# Antibody variants against a putative pterin-4-alpha-carbinolamine dehydratase

The target, a putative bacterial pterin-4-alpha-carbinolamine dehydratase: MSDILSRDEIDDALGKLEGWHHFPDEPSIKKSFEFKSFVRAFGFMSQVALLAEKQNHHPDWSNSYNKLQISLSSHDVNAITTRDIRLATSIEKLPR

The starting Fv, with heavy (HC) and light (LC) chains each numbered sequentially: VH: QITLKESGPTLVKPTQTLTLTCTFSGFPLKDILVGVSWIRQPPGKALEWLASIFKFDRKRYNPSLKSRLTVTKDTSKNQVVLTMTNMDPVDTATYYCARRDEDWFDYWGQGTLVTVSS VL: DIQMTQSPSSLSTSVGDRVTITCRASQDIGGALAWYQQKPGKAPKLLIYDADDLESGVASRFSGSGSGTDFTFTISSLQPEDVATYFCQQGRSGSATFGQGTKLEIK

Structure prediction before any mutation:
């Protein structure tokens, strides 16, 4: 069972995660990325995929050429949990 | 330096309530993924997680013991308090407090042995 | 709840030998596993987290591997100071569950 986060906990975590957003009534946190090329975007996605598999927590995402949108949510409980914050934090440590 | 220290009674009679205090230093509870936890170990047996408390008073309890446990904190004193009701001789164990970083216990106190006996 | 089963329960081997301890989870936990060392009268010490990540300050002879339900802890070359009990712990459920432990001794 994952730790479902309160509104205050989400706001606190997002204060430390530049560019990540949570809209009211949406059970997800989201960030948009833009890269110099498709190859750089795909390389970044490949690194995110390795993190996701290790943490057993996977994003909903879309990629169009050099643009990437990542959405994190805990679908089993339809909420934002500590797993979403952990993966977002790990993604922010990746080189770009 | 990160430290944690358990304090409280070492002998408790059956049916009494145990209250243990963890005094910690070297880390604030500023990250929602970092908490303070209680884990016990009966002599010669496996470790058993009891409870964790995080920022914003988010709490987690071992489901098998939840009805007997209360965890609270006083961040101004860097203290976390565990209360466990209706103690029984089978609850005799070393009680540890530990820092919980996400799901791992990376710093531990030395532990305190609590004996439940008449 | 997720149960953790370790094997062997005890192990006696020689300095310099390779040591292998296994841990099995009752359900898929991905890589959410840690290994701890506990010496008599002391608190546990975290050695490995996330199945294969070495905690800072821990000797490189310690390693972990595995994913899903089957996990392995290895000491590449046993040292005298490694005499201890070793425990695995699952981190997937948020209700941390520990294995029963493996007591390691030197002949």
């Amino acid at each position: 069972m994952s730790d479902i986060l309160s509104r205050d906990e989400i706001d606190d975590a997002l204060g430390k995660l530049e560019g990540w957003h949570h809209f009211p009534d949406e059970p997800s946190i989201k960030k948009s990325f833009e890269f110099k090329s498709f190859v750089r975007a795909f390389g970044f996605m490949s690194q995110v995929a390795l993190l996701a598999e290790k943490q057993n927590h996977h994003p909903d995402w879309s990629n169009s050429y050099n643009k990437l949108q990542i959405s994190l949510s805990s679908h089993d409980v339809n909420a934002i949990t500590t797993r979403d914050i952990r993966l977002a934090t790990s993604i922010e440590k990746l080189p770009r | 330096q990160i430290t944690l220290k358990e304090s409280g009674p070492t002998l408790v009679k059956p049916t009494q309530t145990l209250t243990l205090t963890c005094t910690f230093s070297g880390f604030p509870l500023k990250d929602i993924l970092v908490g303070v936890s209680w884990i016990r170990q009966p002599p010669g047996k496996a470790l058993e997680w009891l409870a964790s408390i995080f920022k914003f008073d988010r709490k987690r309890y071992n489901p098998s013991l939840k009805s007997r446990l209360t965890v609270t904190k006083d961040t101004s004193k860097n203290q976390v308090v565990l209360t466990m009701t209706n103690m029984d001789p089978v609850d005799t164990a070393t009680y540890y407090c530990a820092r919980r970083d996400e799901d791992w216990f990376d710093y531990w106190g030395q532990g305190t042995l609590v004996t439940v006996s008449s | 709840d997720i149960q953790m089963t370790q094997s062997p329960s005890s192990l006696s081997t020689s300095v310099g030998d390779r040591v292998t301890i296994t841990c099995r989870a009752s359900q898929d936990i991905g890589g959410a596993l840690a290994w701890y060392q506990q010496k008599p009268g002391k608190a546990p010490k975290l050695l490995i987290y996330d199945a294969d990540d070495l905690e800072s300050g821990v000797a490189s002879r310690f390693s972990g591997s595995g994913s899903g339900t089957d996990f392995t802890f290895t000491i590449s070359s046993l040292q005298p100071e490694d005499v201890a009990t070793y425990f695995c712990q699952q981190g997937r459920s948020g209700s941390a569950t520990f294995g029963q432990g493996t007591k390691l001794e030197i002949k």

All structures and outcomes here were predicted by computer, and none was tested experimentally.

## 1. HC R100L

HC R100L was predicted to stabilize the complex relative to the starting Fv. The arginine, in CDR-H3, had no consistent partner, whereas leucine lay against target Met1, plausibly a better match for that nonpolar side chain. HC Asp103 also gained a salt bridge to target Arg86, while HC Arg60 lost its hydrogen bond to the Met1 backbone. This mutant became the template for further mutation.

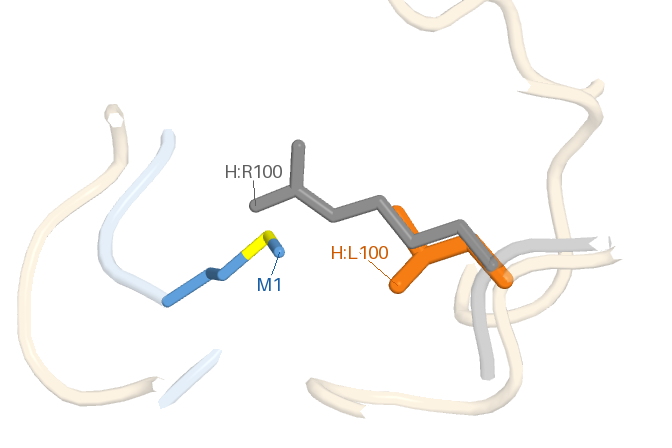
HC R100L beside target Met1, with the old side chain in gray, the new one in orange and the target in blue. In every panel, a dashed line is a polar contact in that particular model; the description keeps to bonds found in a majority of the models.

## 2. HC R58S

The prediction for HC R58S was a severe destabilization. In the template, this CDR-H2 arginine rested against target Asp3 and Glu9 and formed salt bridges with both. The mutant could not be placed reliably on the target, probably because a short, neutral serine cannot bridge two carboxylates. Arginine stayed.

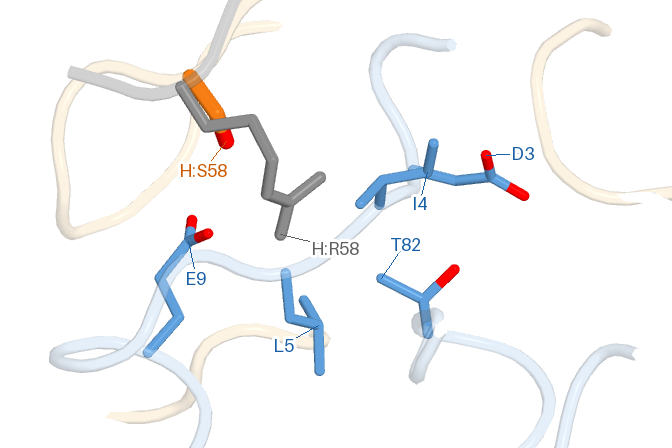
HC R58S with target Asp3, Ile4, Leu5, Glu9 and Thr82.

## 3. HC F54I

HC F54I, also in CDR-H2, was predicted to destabilize the complex greatly and was dropped. The phenylalanine only grazed target Asp3, yet isoleucine left the binding mode uncertain. So slight a contact did not explain so large an effect.

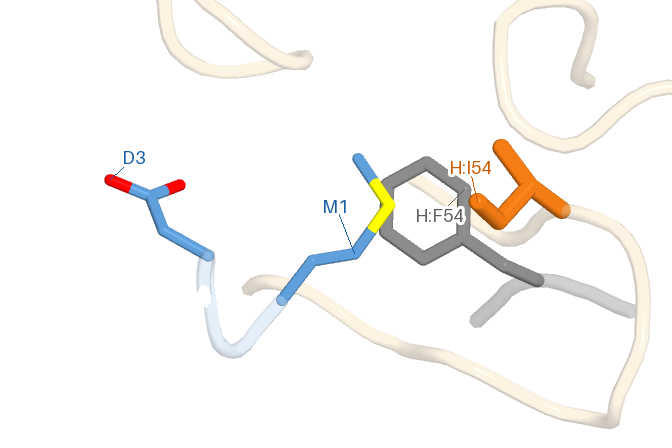
HC F54I near target Met1 and Asp3.

## 4. HC L33W

With HC L33W, the modelled complex was far less stable than the template's. The CDR-H1 leucine nestled against Thr82, Ile85 and Arg86 on one target helix. Tryptophan gave no dependable arrangement, suggesting that its broad ring was too large for this spot. Leucine was retained.

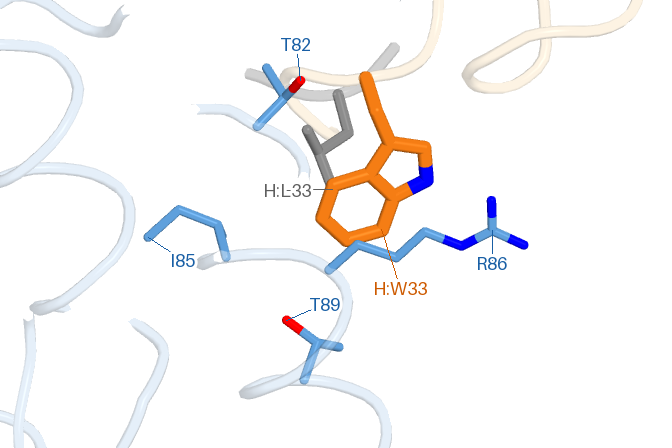
HC L33W with target Thr82, Ile85, Arg86 and Thr89.

## 5. HC F54K

HC F54K was predicted to be strongly destabilizing and was set aside. As with isoleucine, no well-defined complex emerged, although phenylalanine had merely brushed target Asp3. Since both a branched hydrophobe and a flexible cation fared badly, the ring may have supported the shape of the antibody's own loops.

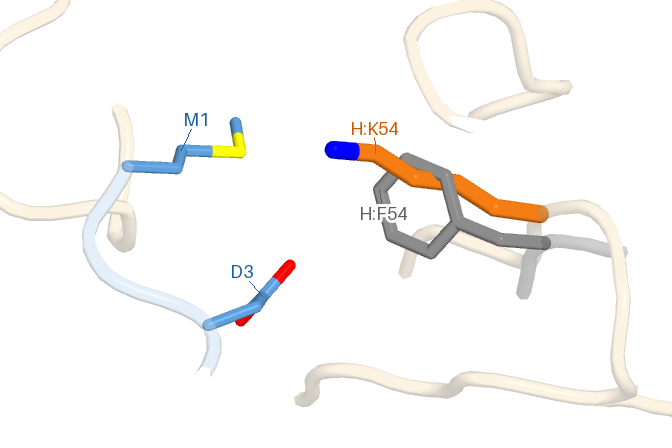
HC F54K near target Met1 and Asp3.

## 6. HC F56L

HC F56L left the predicted stability essentially unchanged. The CDR-H2 phenylalanine lay across Asp8, Glu9 and Asp12 of the target's N-terminal helix. Leucine still covered Asp8 and Glu9, and HC Lys55 came to rest against Asp12, perhaps making up the difference. The template kept phenylalanine.

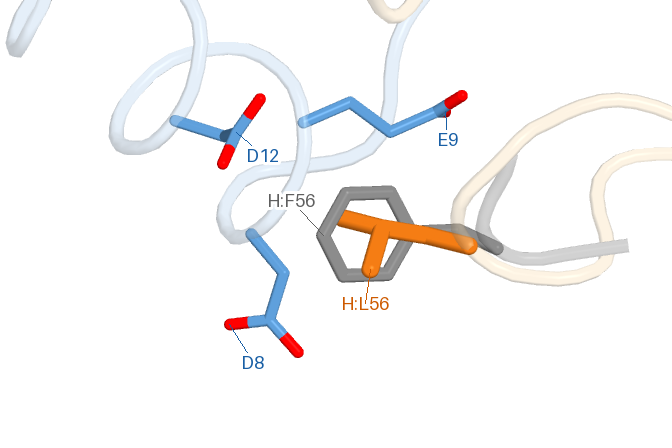
HC F56L alongside target Asp8, Glu9 and Asp12.

## 7. HC K30N

A more stable complex was predicted for HC K30N. Before and after, this CDR-H1 position hydrogen-bonded to target Lys16 through its backbone, so the contacts did not account for the gain. Removing a positive charge near that lysine may have eased repulsion. Asn30 joined Leu100 in the template's HC.

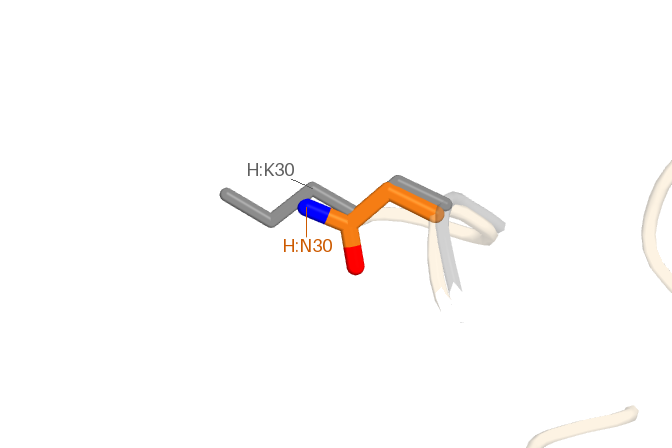
HC K30N, with no target residue near enough to be drawn.

## 8. LC A32I

LC A32I was predicted to stabilize the complex substantially. The CDR-L1 alanine made no persistent contact, while the larger isoleucine reached target Gln55 at the end of a helix. Target Met1 also gained packing against framework HC Trp49, and its backbone formed hydrogen bonds with HC Asp103 and the HC Glu102 backbone. LC Gly91 and Arg92 lost their backbone hydrogen bonds to target Arg83.

Filling the space beside Gln55 may therefore have seated the antibody better around the target's N-terminus. The mutation was carried into the template.

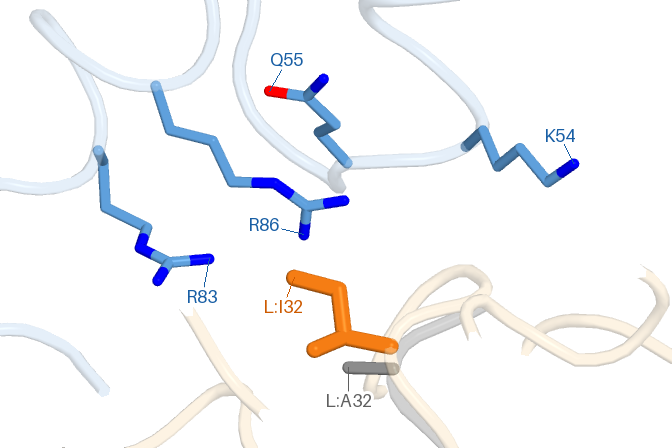
LC A32I with target Lys54, Gln55, Arg83 and Arg86.

## 9. LC I32Q

LC I32Q destabilized the predicted complex. Glutamine still lay against target Gln55, but the contacts of HC Trp49, Glu102 and Asp103 with target Met1 disappeared. New packing of LC Arg92 against target Asn56 and a main-chain hydrogen bond between LC Ser93 and Met1 apparently did not compensate. Simply reaching Gln55 seemed insufficient without a branched, nonpolar shape, and isoleucine stayed.

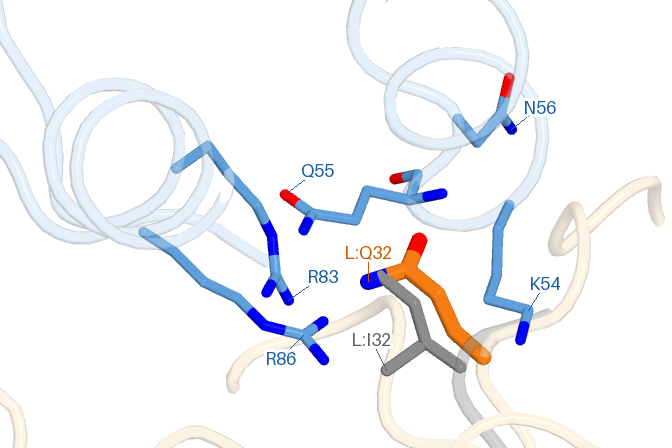
LC I32Q with target Lys54, Gln55, Asn56, Arg83 and Arg86.

## 10. LC R92P

LC R92P lowered the predicted stability and was not kept. This CDR-L3 arginine had hydrogen-bonded to target Ser2 through both backbone and side chain, and to the backbone of target Asn56. Proline, which has no hydrogen-bond donor, only skimmed target Arg83. LC Ser93 gained a hydrogen bond to target Thr82, but HC Trp49, Glu102 and Asp103 let go of target Met1. These losses presumably outweighed any relief from removing a positive charge near Arg83.

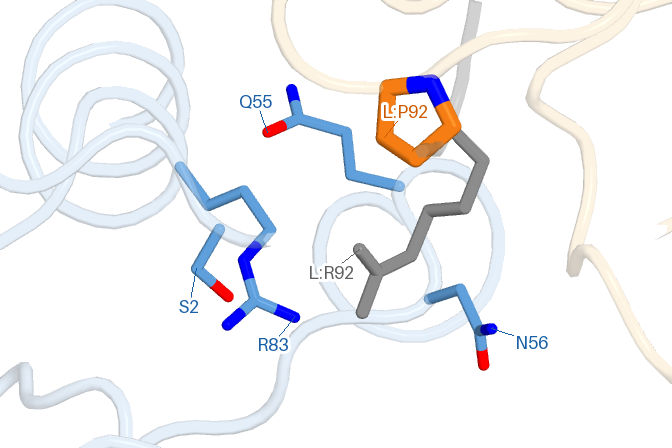
LC R92P with target Ser2, Gln55, Asn56 and Arg83.

## 11. LC D50Y

The complex was predicted to be destabilized by LC D50Y. The CDR-L2 aspartate touched target Lys54 and formed a salt bridge with target Arg86. Tyrosine covered both Lys54 and Gln55 but gave up the ion pair. HC Trp49 and Glu102 also lost target Met1, and HC Asp103 lost its salt bridge to target Arg83. On this basic patch, charge appeared more valuable than extra surface, and the template kept aspartate.

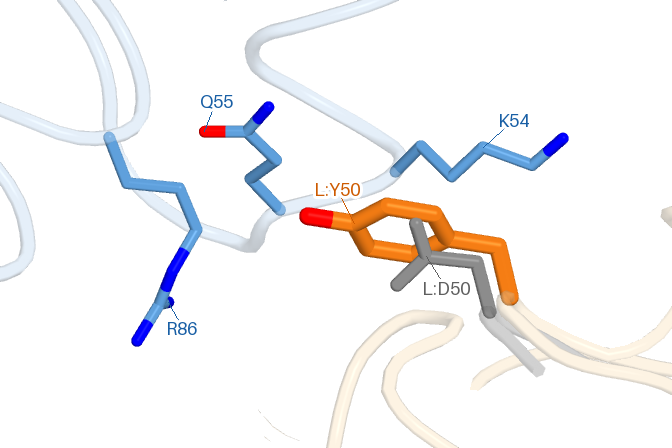
LC D50Y beside target Lys54, Gln55 and Arg86.

## 12. HC I32W

HC I32W brought a large predicted destabilization. The CDR-H1 isoleucine fitted among target Leu5, Glu9, Asp12, Ala13 and Ile85, spanning two helices and the N-terminal loop. The tryptophan mutant had no convincing placement, most likely because the ring overfilled this partly hydrophobic site. It was discarded.

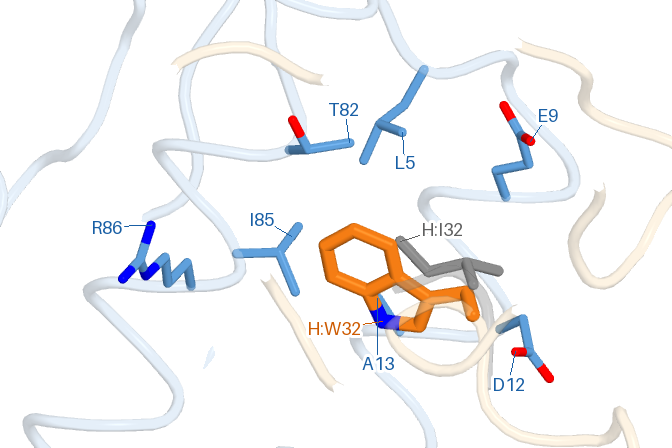
HC I32W among target Leu5, Glu9, Asp12, Ala13, Thr82, Ile85 and Arg86.

## 13. LC D53E

LC D53E was predicted to be roughly neutral. Either acid at this CDR-L2 position formed a salt bridge with target Lys54, whose flexible side chain could probably accommodate the extra methylene. The template was unchanged.

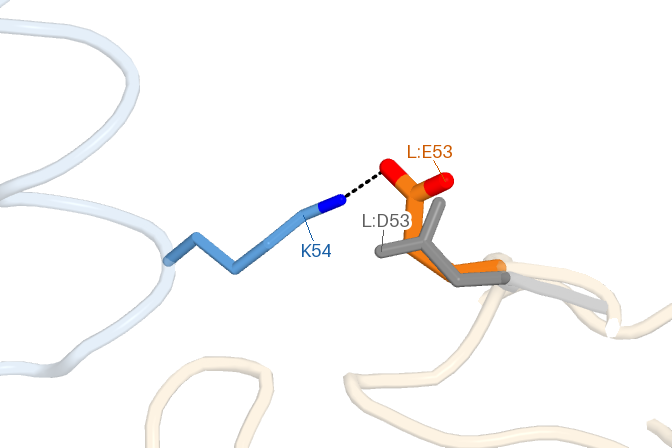
LC D53E beside target Lys54.

## 14. HC I32V

HC I32V neither stabilized nor destabilized the modelled complex appreciably. Valine kept target Glu9 and Asp12 but no longer reached Leu5, Ala13 or Ile85, while LC Asp28 gained a backbone hydrogen bond to target Asn56. A smaller branched hydrophobe thus seemed adequate, though isoleucine remained in the template.

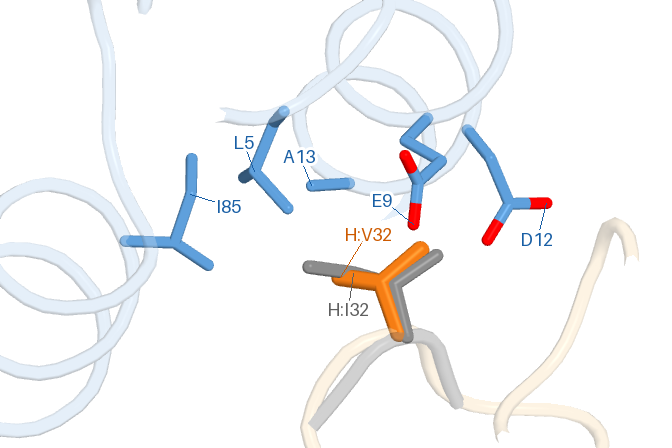
HC I32V among target Leu5, Glu9, Asp12, Ala13 and Ile85.

## 15. HC F56R

HC F56R was predicted to destabilize the complex. Arginine preserved the packing against target Asp8, Glu9 and Asp12 and even added a salt bridge to Asp12, so the contacts alone did not explain the result. Desolvating another cation near HC Lys55 and Arg58 may have cost more than the bridge returned, a price neither phenylalanine nor leucine would pay. Phenylalanine stayed.

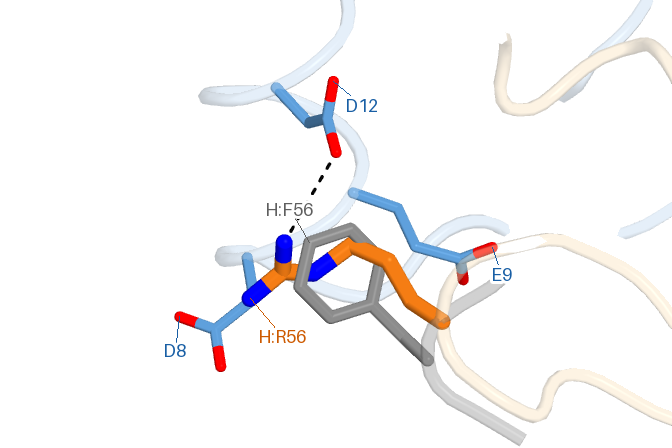
HC F56R alongside target Asp8, Glu9 and Asp12.

## 16. HC I32N

For HC I32N, predicted stability fell sharply, and the template stood. Where isoleucine had contacted target Leu5, Glu9, Asp12, Ala13 and Ile85, asparagine yielded no trustworthy model of the interface. The two residues are similar in size and the smaller valine was tolerated, so polarity was the likely problem.

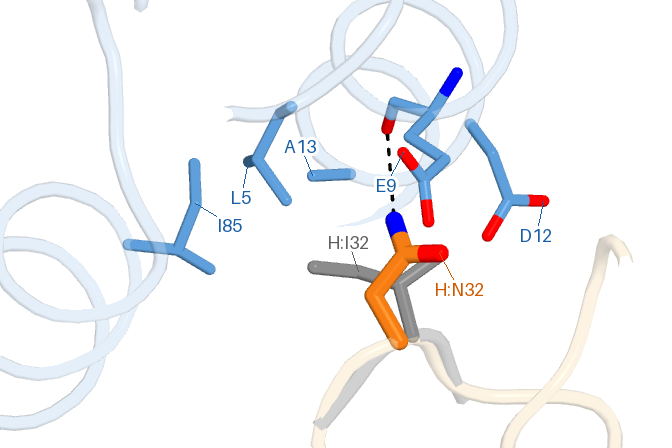
HC I32N among target Leu5, Glu9, Asp12, Ala13 and Ile85.

## The best design and what the target favored

The best design was mutant 8, carrying HC R100L, HC K30N and LC A32I. Its interface was modelled with confidence, and its complex was predicted to be far more stable than the starting one.

Its sequence: VH: QITLKESGPTLVKPTQTLTLTCTFSGFPLNDILVGVSWIRQPPGKALEWLASIFKFDRKRYNPSLKSRLTVTKDTSKNQVVLTMTNMDPVDTATYYCARLDEDWFDYWGQGTLVTVSS VL: DIQMTQSPSSLSTSVGDRVTITCRASQDIGGILAWYQQKPGKAPKLLIYDADDLESGVASRFSGSGSGTDFTFTISSLQPEDVATYFCQQGRSGSATFGQGTKLEIK

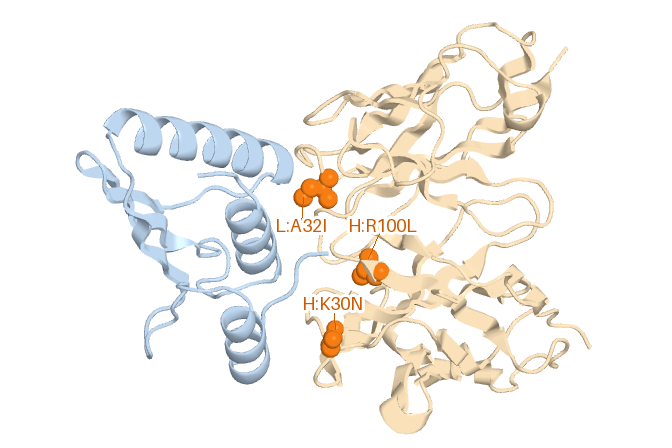
The whole final complex, with the target in pale blue, the antibody in pale orange and the side chains that differ from the start as orange spheres.

The predictions favored compact hydrophobes against the target's helices: isoleucine or valine at HC 32 and leucine at HC 33. They also favored phenylalanine at HC 54, despite its scant contact, and phenylalanine or leucine at HC 56.

Charges mattered at particular positions. HC Arg58 paired with target Asp3 and Glu9, and LC Asp50 with target Arg86, while either acid served at LC 53, opposite target Lys54. Near target Lys16, neutral asparagine was preferred to lysine at HC 30.

The predictions also favored a close hold on the target's N-terminus, with HC Leu100 against Met1 and LC Arg92 hydrogen-bonded to Ser2. LC Ile32, lying against target Gln55, appeared to support that hold.

The changes to avoid, on these predictions, were tryptophan at HC 32 or 33, a polar amide at position 32 of either chain, isoleucine or lysine at HC 54, arginine at HC 56, proline at LC 92, and loss of the charge at HC 58 or LC 50.